Substitutions in a nanobody against a nucleotidyl transferase domain protein

The target was a polymerase nucleotidyl transferase domain-containing protein from the bacterial candidate phyla, possibly a single domain of the full protein.

Target sequence: MTVQDKLKTEKAREIIRGGNLTYVGMFGSFAKGLQNKKSDVDILFNYNKDKKFSLFDMVDIQEQFEELLGRKVDFVPINGIKKEIKEEVLNSVIDIYGQR

The site included a helical face, where hydrophobic L55, F56, M58 and V59 lay alongside Q62 and E63, and the preceding K52 to S54 loop. It also took in strand residues D42, D74, F75 and V76, and loop residues F27, D40, G80, I81, K82 and I85.

Starting nanobody: QVQLVESGGGSVQAGGSLRLSCAASGNTDSLSQMGWFRQGPGKEREGVASINLEDGTPYYTDSVKGRFTISQDNAKNTIYLQMNSLKPEDTAMYFCAGFAPLPDDEDPKSPLFYWGRGTQVTVSS

This is the structural model for those sequences.
Amino acid sequence: MTVQDKLKTEKAREIIRGGNLTYVGMFGSFAKGLQNKKSDVDILFNYNKDKKFSLFDMVDIQEQFEELLGRKVDFVPINGIKKEIKEEVLNSVIDIYGQR
Amino acid sequence: QVQLVESGGGSVQAGGSLRLSCAASGNTDSLSQMGWFRQGPGKEREGVASINLEDGTPYYTDSVKGRFTISQDNAKNTIYLQMNSLKPEDTAMYFCAGFAPLPDDEDPKSPLFYWGRGTQVTVSS
């Protein structure tokens, strides 16, 4: 299964629901088809601002995605995209769950 | 870049107290949350306490509620963990962690999560 296929599984949906995430997207090398065997998976996310979302939640969710995908994950909030790559990310991101 | 340095670890008898400190340096304005994780012998790393740096809201894992208190000193970019009524089960390496959702303009490869090297806490019966 590809990384994108794994992110669309019910196991991935359980991570998303359990983390109160409102959006998940894939960007970076995997979104562009430029990945190699050592590439990290870049995940863009948003969460429900009306709920508590602690540092525990962020670390735990990142670790759950790493377990699901068998690779390191960069877990990036949508408002934390680095300025120099923001336009490229938003133009190339593959939406997995929810709305931006 | 952000660097996190823990201090205050050590050995103490059960029922005792310790106070951990974590000083942040570098681009500390980028940090939105800080907290403490721990890893005991043969265990996976777990969250202990965290604090939202903007509004001061603390969070605690259930096993430490009522015994541990997290606090911050914004003027010193430092958080503290006051650990009271310590138990042997609290024995662990304690790591300071920080979350910086906005990128460092001067280092575009800077990570979102920063980790200290840890400070050992040992509680003997």

Residues were numbered sequentially along each chain, without an antibody numbering scheme. All structures were predicted, and each effect came from comparing modelled interfaces, with nothing measured.

In the starting model, binder framework residues F37 and W115 rested on the target helix, and R45 formed a salt bridge with target E63. Binder Q33 in CDR1 hydrogen bonded to the backbone of target L55. In CDR2, S50 met target L55 and F56, and Y59 lay against target K52 and S54. CDR3 contributed F99, P103, L112 and F113. Each candidate was built on the best design so far, the baseline, and compared with it.

The first candidate, D104F/L112P/F113I in CDR3, came out ahead in the prediction and became the baseline. Binder I113 kept the phenylalanine's contacts with target M58, V59 and Q62 but no longer reached L55. Proline at 112 lay against target D74, where leucine had met F75 and V76. F104 grazed target I85, whereas the aspartate had had no stable partner. Proline may have stiffened the loop, but the three effects could not be separated.

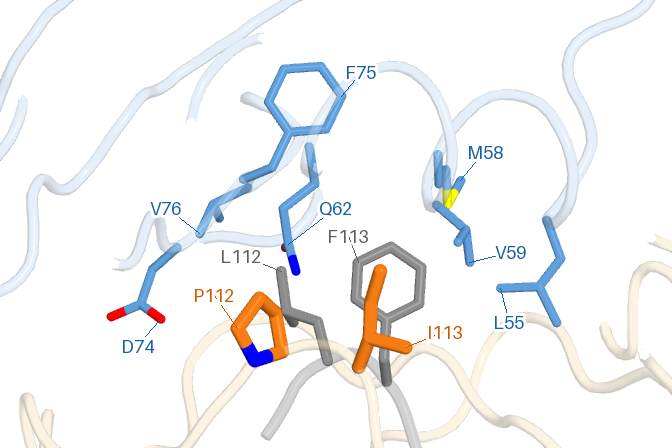
Binder F113I and L112P near target M58, V59, Q62 and D74 to V76, with old side chains gray, new ones orange and target residues blue. These views use one predicted model apiece and draw its polar contacts as dashes; the text goes by what most predictions agree on, which may be fewer bonds.

With Q33V/S50Y, predicted affinity was far lower, and the pair was dropped. In the baseline, binder Q33 hydrogen bonded to the backbone of target F53 and L55, and S50 sat against target F56. The candidate could not be placed reliably, so its contacts were unknown. A valine side chain cannot make those hydrogen bonds, and tyrosine may have been too bulky for the space beside the helix.

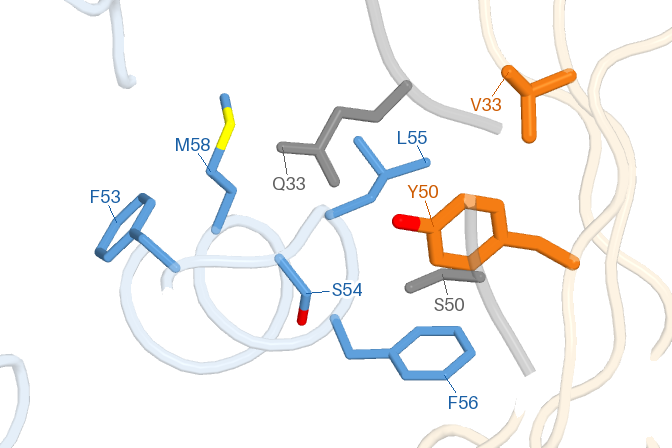
Binder S50Y and Q33V with target F53, S54, L55, F56 and M58.

A97Y/P101Y, both in CDR3, was predicted to be severely damaging and was discarded. Binder A97 had only brushed target L55, while P101 had rested on target G80. No dependable binding arrangement emerged for the candidate. Large aromatic rings in place of compact residues could have crowded the interface or reshaped the loop, though there were no new contacts to check this against.

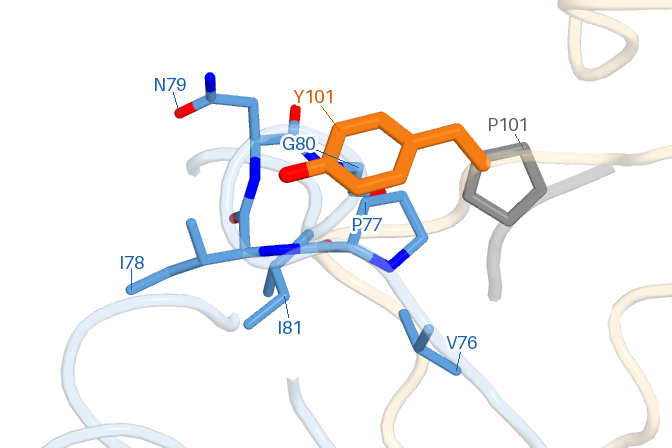
Binder P101Y, overlaid on the baseline pose, beside target V76 to I81.

Computed binding went down with Q33D/G35Y/G98A, so the baseline stayed. In CDR1, the new Y35 lay against target S54, L55 and F56 and hydrogen bonded to the L55 backbone, much more than glycine had done. However, D33 lost the glutamine's hydrogen bonds and packing, and A98 lost a faint contact with target L55. The nanobody also sat differently on the target, suggesting that the tyrosine's contacts came at the expense of the original fit.

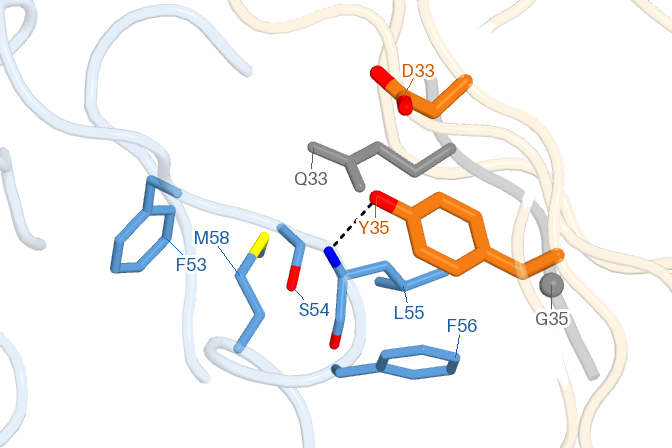
Binder G35Y and Q33D with target F53 to F56 and M58.

S30Y/P108G raised predicted affinity and was carried forward. Binder S30 in CDR1 had had no lasting contact, whereas tyrosine reached target K82. In CDR3, glycine gave up the proline's marginal contacts with target D40 and D74. An aromatic ring can lie well along the hydrocarbon part of a lysine, which may explain the gain, although added flexibility at binder position 108 could also have contributed.

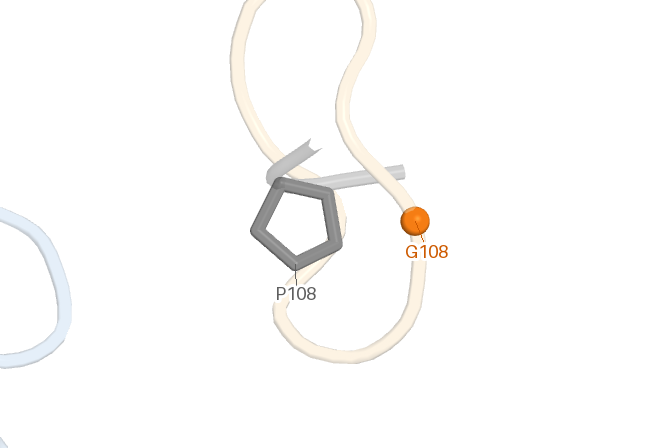
Binder P108G, with the earlier binder overlaid on the new pose and no target residue near enough to draw.

The candidate S50V/I113L fell behind in the prediction and was not kept. Binder V50 added target L55 to the serine's contact with F56, but L113 held only target V59, losing M58. Elsewhere, binder D105 gained a backbone hydrogen bond to target K82 and P112 shifted from target D74 to V76, while P101 left target G80 and F104 left target F27. The different branching of leucine, or the extra bulk at 50, may have altered how CDR3 was seated.

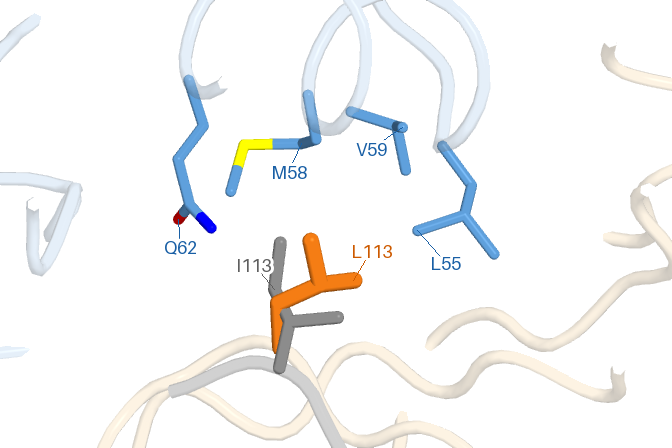
Binder I113L with target L55, M58, V59 and Q62.

Predicted affinity was also lower for S50I/F99V, which was set aside. Binder I50 touched target S54 and L55 as well as F56. In CDR3, V99 kept target M58 but exchanged P77 for L55. Meanwhile binder Y59 lost target S54, and F104 lost target F27. More hydrophobic contact around target L55 again brought no net benefit, consistent with position 50 preferring a small residue.

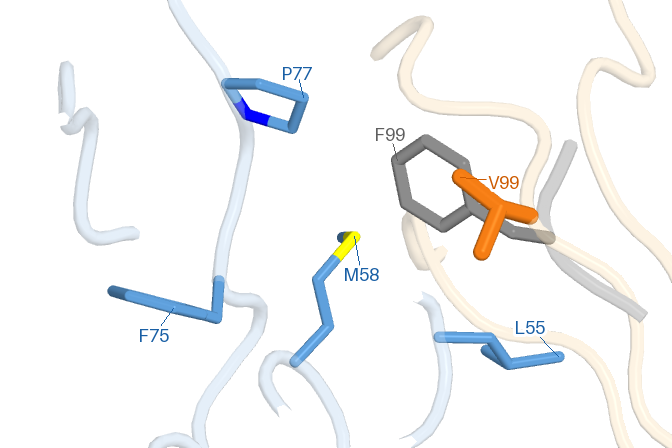
Binder F99V with target L55, M58, F75 and P77.

F99D/L102F was predicted to be tolerated, with no clear gain, and the baseline was unchanged. Binder D99 still met target M58 but lost P77, while F102 reached target G80, where leucine had had no consistent contact. Either the ring at 99 mattered little, or the new contact at 102 made up for its loss.

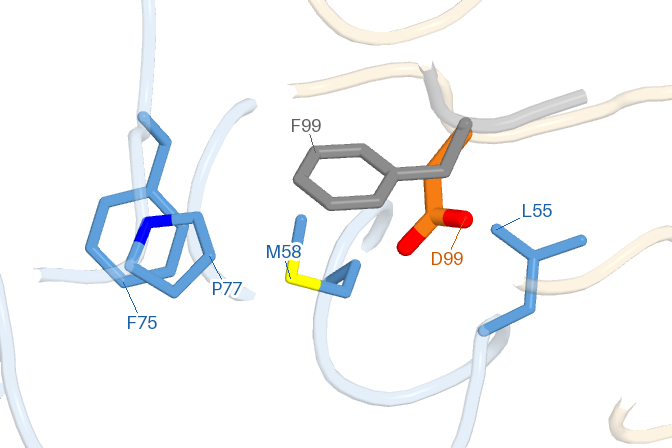
Binder F99D beside target L55, M58, F75 and P77.

For Y30R/F99W, computed binding dropped, and neither substitution was retained. Binder R30 lost the tyrosine's contact with target K82, plausibly because the positive charges repelled each other. W99, despite its size, met target M58 without reaching P77, and binder F104 came away from target F27. Either substitution could have caused the decline.

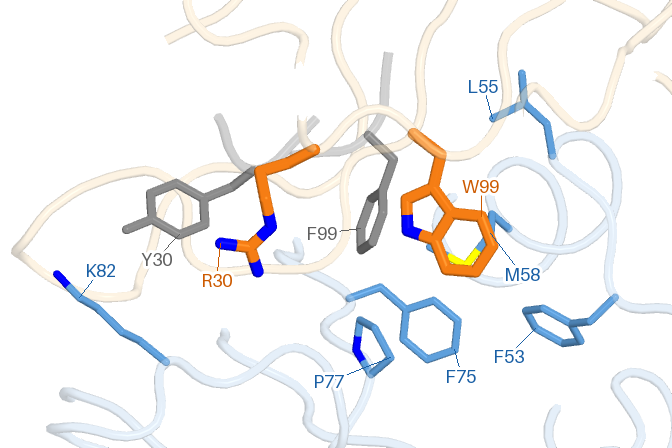
Binder F99W and Y30R with target L55, M58, P77 and K82.

Y59R/P101Q/K109R left predicted affinity about the same and was not adopted. Binder Y59 had lain along target K52 and S54, whereas arginine hydrogen bonded to S54, touched F56 and formed a salt bridge with D57. Q101 kept the proline's contact with target G80. R109 formed salt bridges with target D42 and D74, where lysine had had no regular partner. The cost of stripping water from these charged groups may have cancelled the benefit of pairing them.

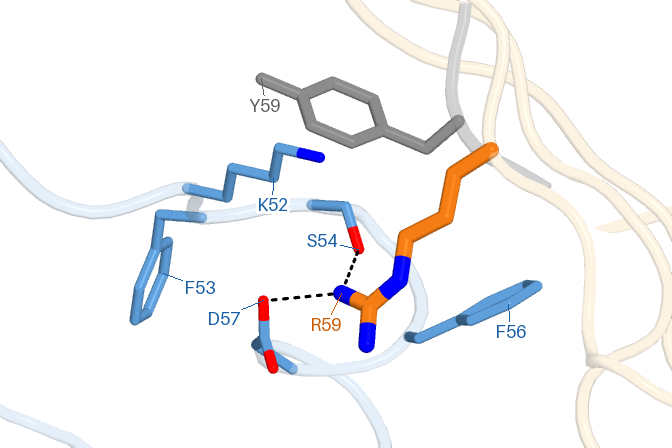
Binder Y59R with target K52, S54, F56 and D57.

P111R/I113A came out far behind in the prediction and was rejected. Binder R111 formed a salt bridge with target E66, replacing the proline's slight contact with D74. A113, however, lost the isoleucine's packing on target M58 and V59 and only skimmed Q62. Uncovering that hydrophobic patch was a likely cause, though removing a proline could also have loosened CDR3.

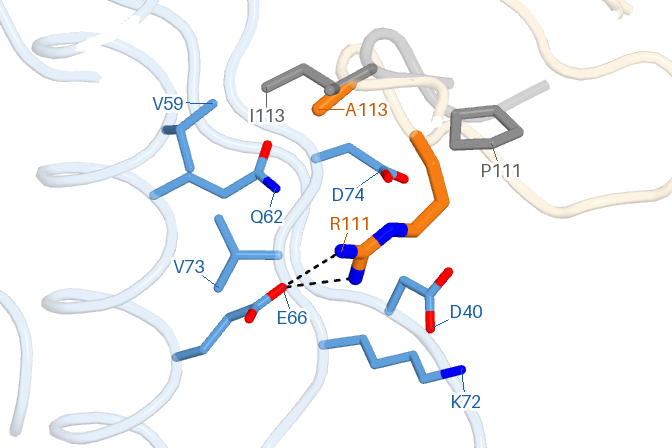
Binder P111R and I113A with target V59, Q62, E66 and D74.

F99S/P103S was predicted to be advantageous and gave the next baseline. Binder S99 kept target M58 and lost P77, while S103 lay against target K82 instead of grazing I85. The unchanged binder L102 now packed against target F27 and I81 and made a main-chain hydrogen bond with G80, as binder F104 left target F27. Removing a bulky ring and a proline may have let this stretch of CDR3 settle along the target loop.

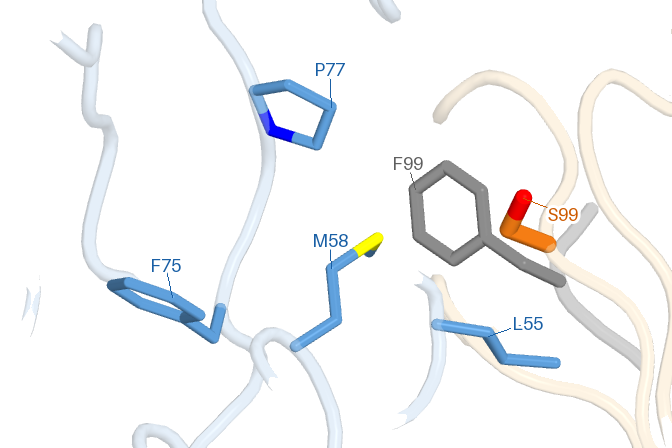
Binder F99S with target L55, M58, F75 and P77.

Computed binding hardly moved with G98V/P112A, so the baseline was kept. Binder V98, like glycine, was only in glancing contact with target L55. A112 replaced the proline's packing on target D74, F75 and V76 with a backbone hydrogen bond to D74. Binder Y30 and P101 also lost target K82 and G80, respectively. The hydrogen bond may have offset the lost packing.

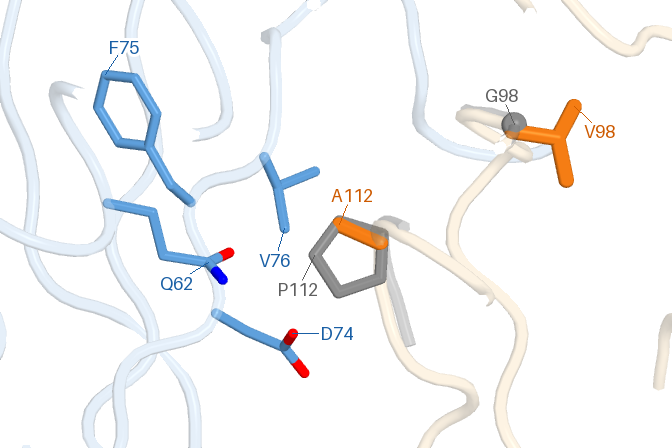
Binder P112A and G98V with target Q62, D74, F75 and V76.

The candidate M34Y/F104Y was roughly level with the baseline in the prediction and was not taken further. Binder position 34 in CDR1 barely reached target L55 with either side chain, and Y104 lay on target I85 as phenylalanine had. Binder Q33 lost its contact with target S54. The new hydroxyl groups found no target partner, which fitted the neutral result.

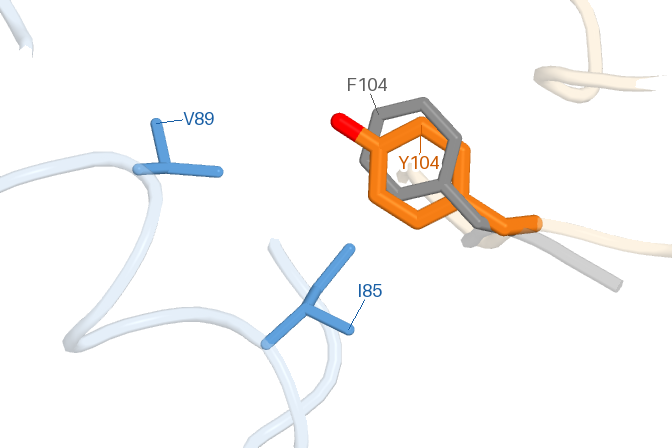
Binder F104Y beside target I85 and V89.

With Y30D/L102Y, computed binding went up, and both substitutions entered the baseline. Binder D30 replaced ring packing on target K82 with a salt bridge. Y102 preserved the leucine's contacts with target F27, V76 and I85 and its main-chain hydrogen bonds with G80 and K82. It also traded target I81 for D74 and hydrogen bonded to D42. Binder K109 gained a salt bridge with target D40, while P101 lost target G80 and P112 lost target F75. Tyrosine seemed to suit a hydrophobic surface with an acidic edge, although its share of the gain was not isolated.

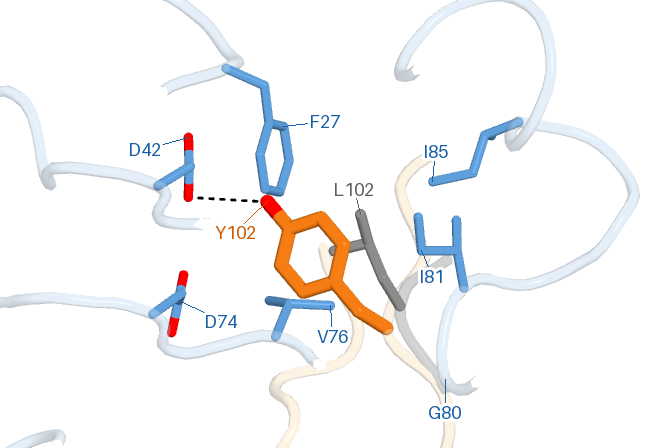
Binder L102Y with target F27, D42, D74, V76, G80 and I85.

D30S/Y102N was predicted to be damaging and was dropped. Binder S30 lost the salt bridge to target K82. N102 held only target G80, through packing and a main-chain hydrogen bond, and gave up the ring's contacts and the bonds to target D42 and K82. Binder F104 moved from target I85 to F27 and D42, and P101 and S103 both left target K82. The result supported the value of the aspartate, the tyrosine or both.

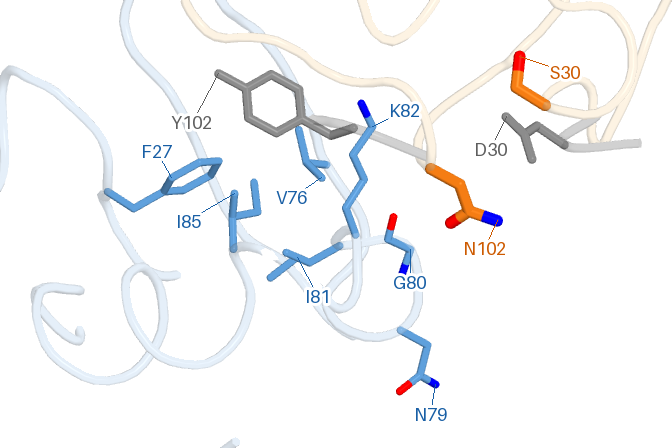
Binder Y102N and D30S with target F27, V76, G80, K82 and I85.

Predicted affinity was higher with Q33A/P58T, and the pair was kept. Binder A33 gave up the glutamine's hydrogen bond to the target L55 backbone and only just reached that residue. Position 58 in CDR2 had no persistent target contact as either proline or threonine. Binder P112 regained target F75, but the contacts did not readily explain the improvement.

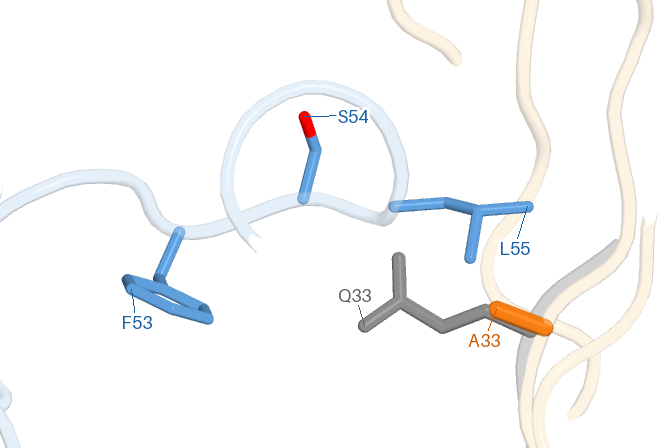
Binder Q33A with target F53, S54 and L55.

This candidate was the best overall, with a confidently modelled interface and predicted affinity far above that of the start. It carried S30D/Q33A/P58T/F99S/L102Y/P103S/D104F/P108G/L112P/F113I.

Final nanobody: QVQLVESGGGSVQAGGSLRLSCAASGNTDDLSAMGWFRQGPGKEREGVASINLEDGTTYYTDSVKGRFTISQDNAKNTIYLQMNSLKPEDTAMYFCAGSAPYSFDEDGKSPPIYWGRGTQVTVSS

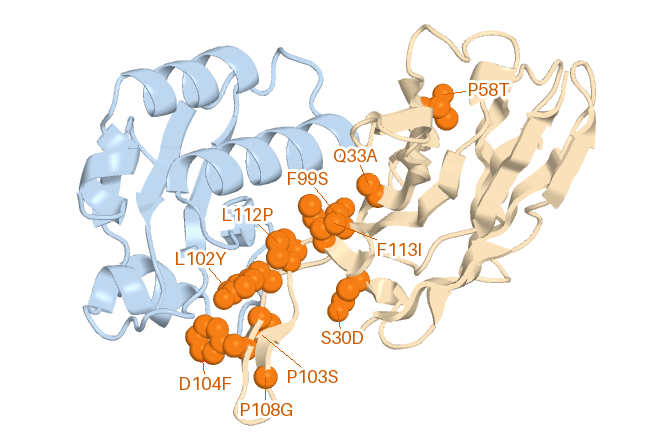
The whole final complex, with the target pale blue, the binder pale orange and side chains that differ from the start as orange spheres.

Since substitutions were always made in groups, preferences at single positions remained inferences. On the target helix, the predictions favored hydrophobic cover of L55, F56, M58 and V59, supplied by binder F37, I113 and W115 and flanked by the salt bridge from binder R45 to target E63. On the target strands and loops, they favored tyrosine at binder position 102, with its ring on target F27, V76 and I85, a hydrogen bond to D42, and its backbone paired with G80 and K82. An aromatic residue at 104, P112 against the strand and a basic residue at 109 near the target aspartates completed that side. Aspartate at binder position 30 suited target K82, and small side chains served well at binder positions 33, 50, 99 and 103.

The predictions disfavored candidates that enlarged binder S50, replaced I113 with leucine or alanine, put arginine at 30, reduced Y102 to asparagine, or introduced tyrosine at 35, 97 or 101. Added salt bridges did not reliably raise computed binding, and the favored designs gained them while keeping the hydrophobic packing.